# A nanobody against a GAF domain-containing protein from Rhizocola hellebori

The surface this nanobody covered was mainly one helical face of a GAF domain-containing protein from Rhizocola hellebori, where acidic and basic side chains lay among a few small or aliphatic ones. All the structures here were predicted, and each outcome came from comparing modelled interfaces, with nothing measured at the bench.

Target sequence: MSARQLVEADGATFVALDGEKCFYADEDSISPLWKGERFPVEHCIGGWAMTHQQTAVVPDIRLDDRITQSFYARTFVRSLVMVPIDVPAPVSAVGVYWSRVRRATDEEVTRLIRLAEAAGQALHRIAPPREGS

Starting nanobody: QVQLVESGGGLVQAGGSLRLSCAASRSSISPYAIGWYRQAPGKQRELVADIYTSGNTNYADSVKGRFTIARDNAKNTAYLQMNSLKPEDTAVYYCNALRVRGGYESLWGQGTQVTVSS

Residues are numbered sequentially along each chain, not by an antibody scheme. At the start, the binder's CDR2 sat over target E107, T110 and R111, while CDR3 reached from D106 to I113. Target R114 made a salt bridge with binder D50 and hydrogen bonds with Y37 and N96. Every step mutated the best design so far.

## 1. Y52F/N56R

In CDR2, Y52 packed against target E107, T110 and R111, and N56 hydrogen-bonded to E107. With Y52F/N56R, predicted binding was weaker, and the starting design stayed. The variant had no reliable pose. Arginine might seem a natural partner for E107, but it may have been too long, or too close to target R111.

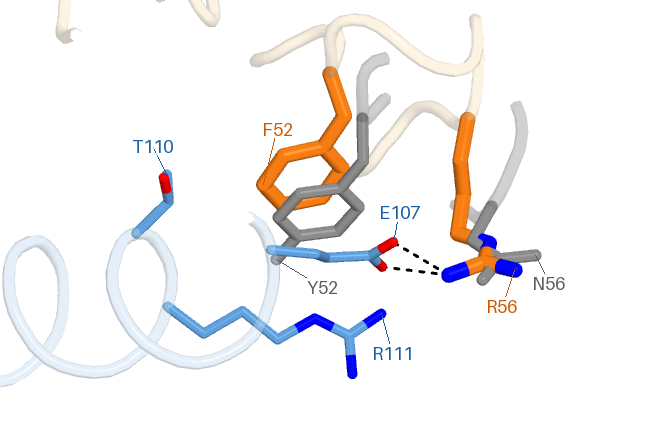
Y52F/N56R beside target E107, T110 and R111, with old side chains gray, new ones orange and target residues blue. Dashes in these pictures mark polar contacts in a single prediction; the text follows the consensus of the predictions, so the two can differ.

## 2. G35V/L98F/S106N

G35 in CDR1 grazed target R114, L98 in CDR3 rested on T110 and R114, and binder S106 made no lasting contact. The triple mutant came out far behind in the prediction and was dropped. It could not be placed with confidence, though added bulk at two positions near R114 could plausibly have crowded that arginine.

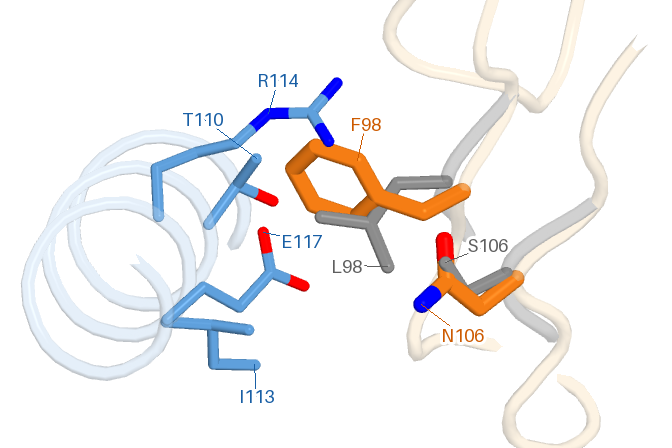
L98F and S106N, superposed on the earlier pose, with target T110, I113, R114 and E117.

## 3. D50I/L98Y

These mutations replaced D50, the salt-bridge partner of target R114, and L98, which lay against the same arginine. Predicted affinity decreased sharply, so neither was kept. No dependable pose emerged. Isoleucine cannot balance a positive charge, and tyrosine needs more room than leucine, so either could have been responsible.

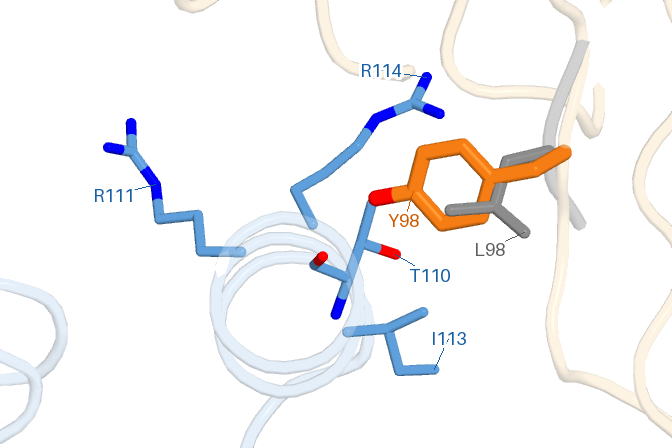
L98Y, overlaid on the earlier pose, with target T110, R111, I113 and R114.

## 4. D50E/T57Q/V100L

Here all three side chains grew: D50, paired with target R114; T57, which brushed R111; and V100, which packed on D106. The modelled interaction got weaker, leaving the starting design in place. The binding geometry was uncertain. Glutamate preserved the charge at position 50, so its extra reach may have mattered, although the other mutations could equally explain the loss.

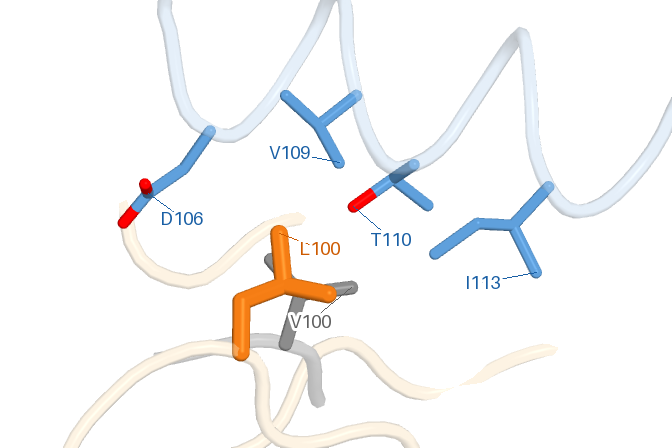
V100L with target D106, V109, T110 and I113.

## 5. S54G/N58A/Y104F

In CDR2, S54 hydrogen-bonded to target E107 and N58 had no persistent partner, while Y104 in CDR3 packed on I113. The result was a large predicted gain, and this became the best design so far.

F104 now packed on target T55 as well as I113, and binder L98 also reached I113. Neither G54 nor A58 held a steady contact, so the gain came despite a lost hydrogen bond. Removing the tyrosine hydroxyl may have let the ring settle against a largely nonpolar patch, but its share cannot be separated from that of the other two mutations.

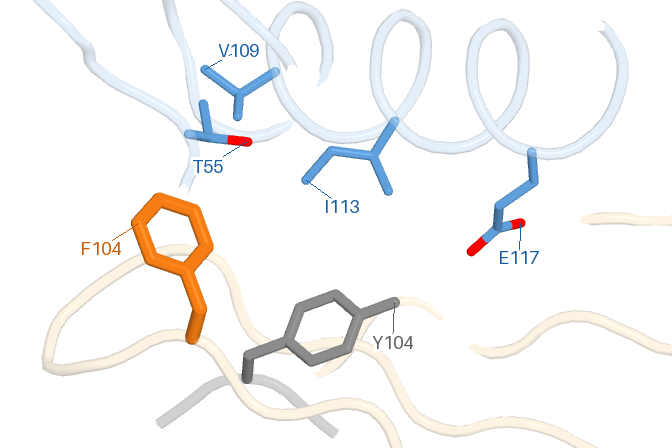
Y104F with target T55, V109, I113 and E117.

## 6. A33G/G35S

Both CDR1 residues touched the target only lightly, A33 at T110 and R114, and G35 at R114. Predicted binding was much weaker, and the step 5 design was retained. With no trustworthy pose, the contacts offered no explanation. As in step 2, position 35 had acquired a side chain, for which there may have been little room.

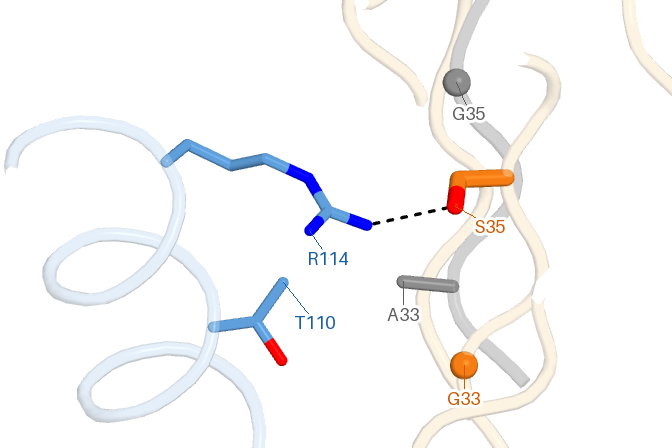
A33G/G35S with target T110 and R114.

## 7. D50E/Y52R/R101Y

D50 was paired with target R114, Y52 covered E107, T110 and R111, and R101 in CDR3 formed a salt bridge with D106. This combination fell far behind in the prediction and was discarded. The model found no convincing arrangement. It had altered one ion pair, removed another and put a positive charge near target R111, any of which could have been costly.

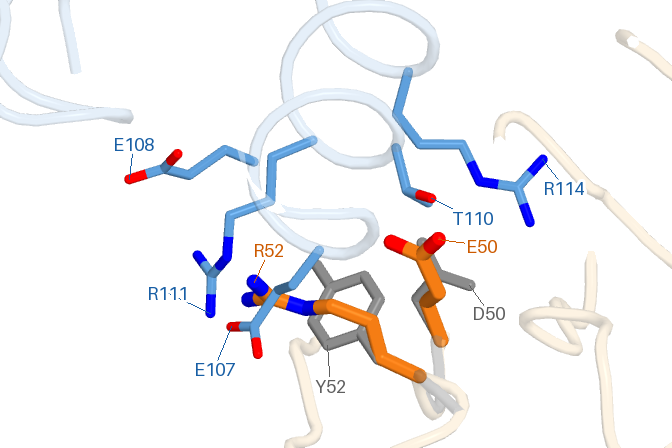
Y52R and D50E, laid onto the earlier pose, with target E107, E108, T110, R111 and R114.

## 8. Y52F/G54N

Y52 still lay across target E107, T110 and R111, whereas G54 had no stable contact. Predicted affinity increased, and both mutations were carried forward.

F52 kept the same packing partners, suggesting that the ring mattered more than the hydroxyl. N54 restored a hydrogen bond to E107, and framework Y37 gained packing on target E117. An amide donating to a carboxylate is a plausible source of the gain, though it was not tested alone. Since Y52F was accommodated here, N56R became the likelier cause of the loss in step 1.

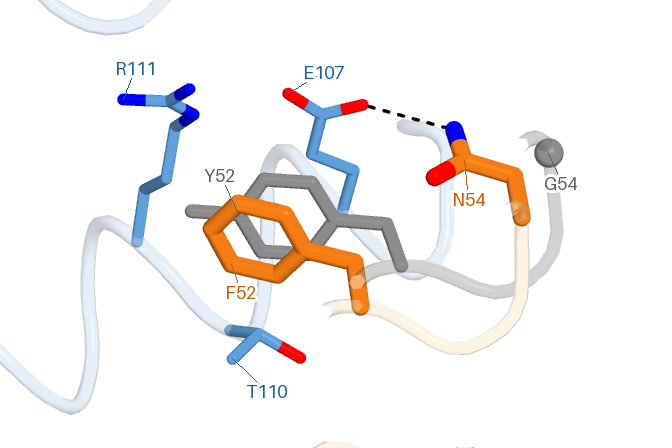
Y52F/G54N with target E107, T110 and R111.

## 9. I34M/N56Y/L98V

I34 in CDR1 skimmed target R114, N56 hydrogen-bonded to E107, and L98 now spanned T110, I113 and R114. The modelled interaction got much weaker, so the step 8 design stood. No pose was secure enough to interpret. Replacing the amide beside E107 with a large ring and shortening the leucine were both plausible causes.

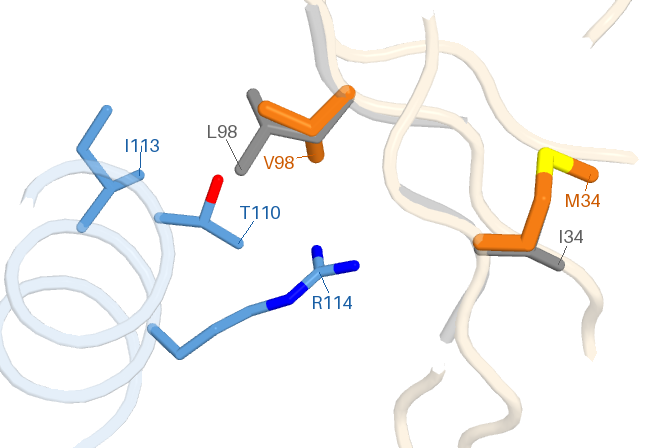
L98V and I34M, superposed on the earlier pose, with target T110, I113 and R114.

## 10. F52W/N54H

F52 packed on target E107, T110 and R111, next to the hydrogen bond from N54 to E107. Enlarging both brought a large predicted loss, and the pair was rejected. The complex was not confidently modelled. Tryptophan and histidine can both donate hydrogen bonds, but their rings may not have fitted together against this part of the helix.

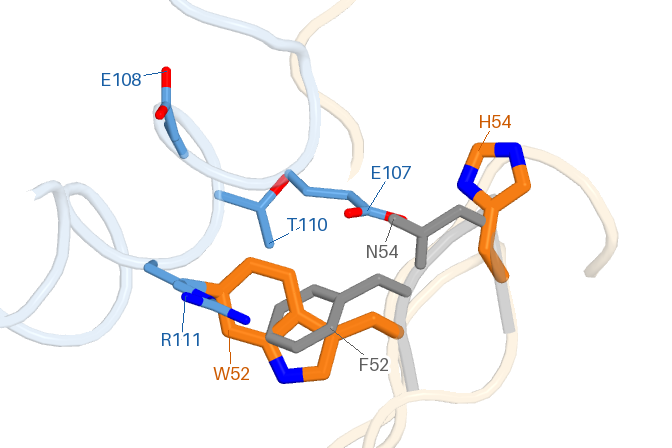
F52W/N54H with target E107, E108, T110 and R111.

## 11. N96D/F104N

In CDR3, N96 hydrogen-bonded to target R114, and F104 packed on T55 and I113. Predicted affinity decreased steeply, and the best design so far was unchanged.

D96 did form a salt bridge with R114, but it also sat close to the like charge of target E117. N104 hydrogen-bonded to T55 and no longer covered I113, while V100 picked up packing on T110. Repulsion and the loss of nonpolar packing probably outweighed the new contacts, in proportions this step could not resolve.

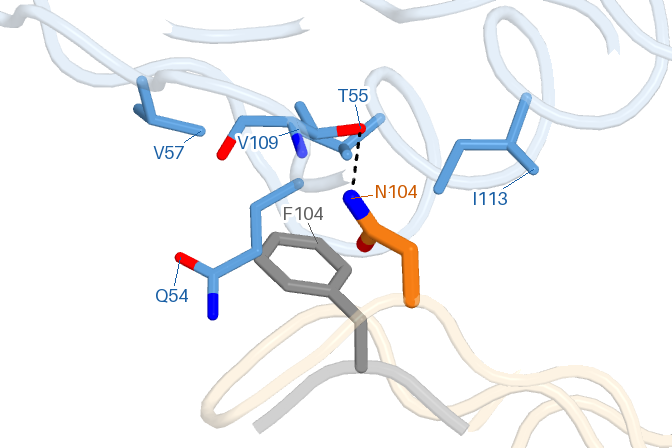
F104N with target Q54, T55, V57, V109 and I113.

## 12. N54A/L98V

These mutations shortened N54, bonded to target E107, and L98, seated on T110, I113 and R114. The variant came out far behind in the prediction and was set aside.

A54 made no steady contact, and V98 only grazed the leucine's former partners. Binder A33 gained packing on T110, but Y37 lost its hydrogen bonds to R114 and E117, and F104 came off T55. The step 5 design had managed without a bond from position 54, so I suspect valine was too short to keep the surrounding interface seated.

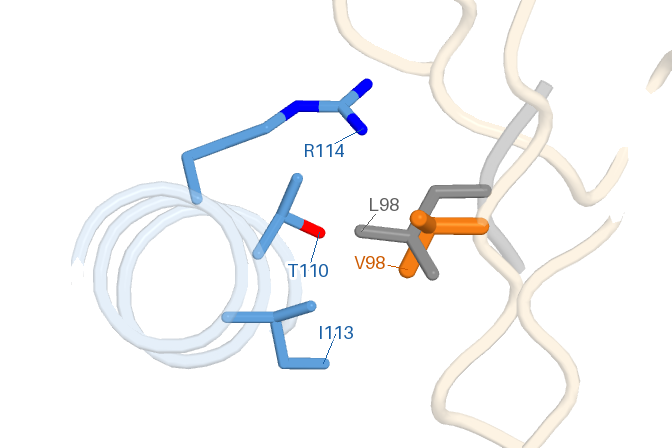
L98V with target T110, I113 and R114.

## 13. G35P/L98F/V100P

G35 lay just within reach of target R114, L98 packed on T110, I113 and R114, and V100 rested on D106 and V109. Predicted binding was far weaker, and none of the three was adopted. The placement was unreliable. Proline restricts the backbone and removes its amide hydrogen, so the nanobody's own shape may have suffered.

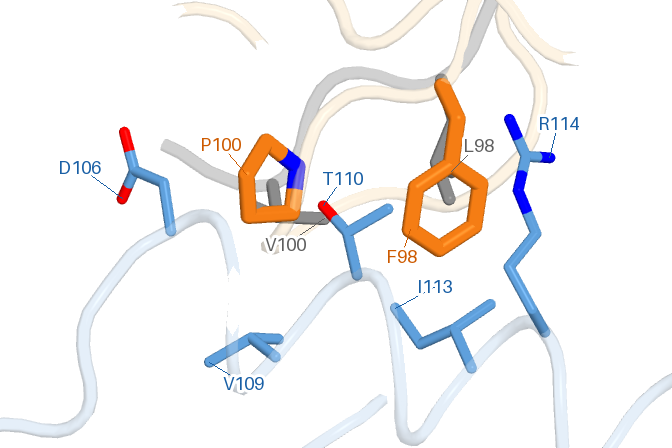
V100P and L98F, overlaid on the earlier pose, with target D106, V109, T110, I113 and R114.

## 14. V100Y/R101F

Aromatic rings replaced V100, which packed on target D106 and V109, and R101, the salt-bridge partner of D106. The modelled interaction weakened greatly, and the step 8 design remained. There was no credible pose to inspect. As in step 7, D106 had lost its counter-charge, although bulk at position 100 may also have contributed.

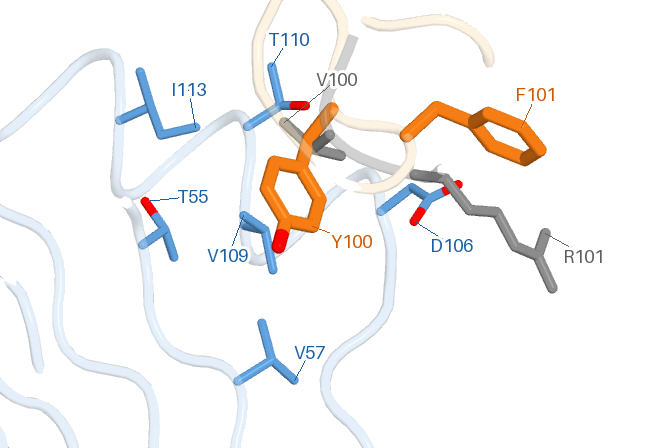
V100Y/R101F with target T55, V57, D106, V109, T110 and I113.

## 15. T53V/L98F

T53 in CDR2 made only glancing contact with target D106, while L98 bridged T110, I113 and R114. This pair gave a large predicted loss and was not kept.

V53 had no regular partner. F98 still packed on T110 and I113 but no longer on R114, and R101 lost its packing on D106. The ring may have displaced CDR3, consistent with every variant carrying an aromatic residue at position 98, though none changed that position alone.

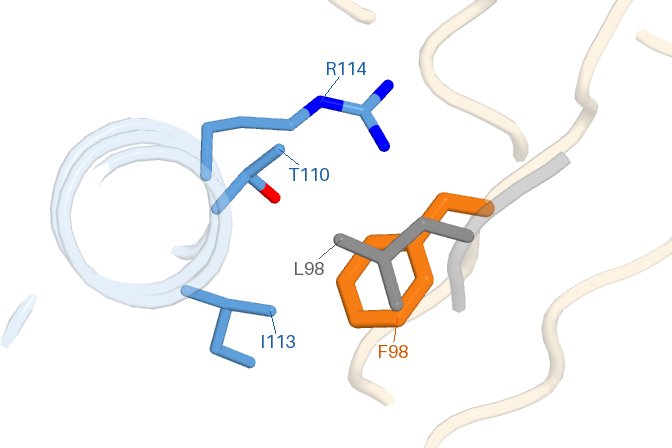
L98F with target T110, I113 and R114.

## 16. A58Q/F104P

A58 lightly touched target R111, and F104 covered T55 and I113. Predicted affinity decreased, so these mutations were also left out.

Q58 gained a hydrogen bond to R111, but P104 had no sustained contact with the target. As in step 11, a new polar interaction apparently failed to make up for removing the ring from I113.

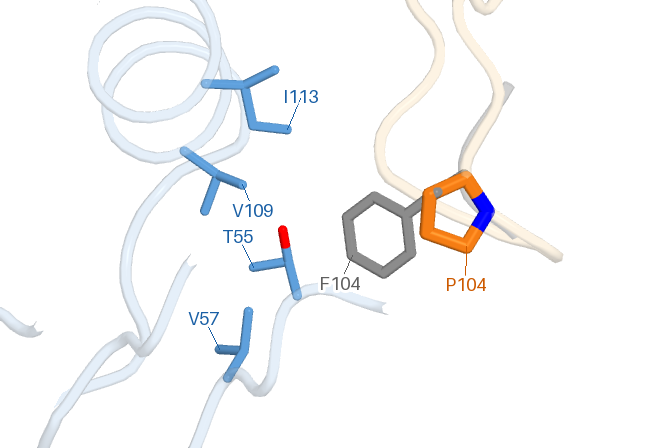
F104P with target T55, V57, V109 and I113.

## What this target wants from a binder

The best design overall was the one from step 8, carrying Y52F/S54N/N58A/Y104F relative to the start. Its interface was confidently modelled, and its predicted binding was much stronger than the starting nanobody's.

Final nanobody: QVQLVESGGGLVQAGGSLRLSCAASRSSISPYAIGWYRQAPGKQRELVADIFTNGNTAYADSVKGRFTIARDNAKNTAYLQMNSLKPEDTAVYYCNALRVRGGFESLWGQGTQVTVSS

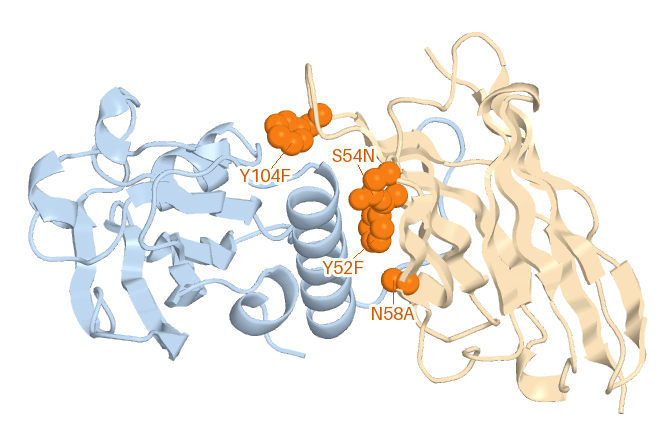
The final complex, with the target pale blue, the binder pale orange and side chains that differ from the start as orange spheres.

The predictions favored a close fit around target R114, with aspartate at binder position 50, neutral hydrogen-bonding partners at 37 and 96, and leucine at 98 spanning T110, I113 and R114. Near the start of the helix, they favored asparagines at 54 and 56 for E107, valine at 100 against D106 and V109, and arginine at 101 for the charge of D106. Phenylalanine suited both position 52, over E107, T110 and R111, and position 104, over T55 and I113.

The framework, never mutated, supplied the rest of the modelled interface. Binder L47 packed on target R114, R45 and W108 met E117, Q44 bonded to the backbone of Q121, and the backbone of G42 bonded to R125.

Most of the evidence came from combined mutations, but the predictions argued against a side chain at 35, an aromatic or shorter residue at 98, bulkier residues facing E107, an acid near E117, and giving up either the salt bridges from 50 and 101 or the ring at 104.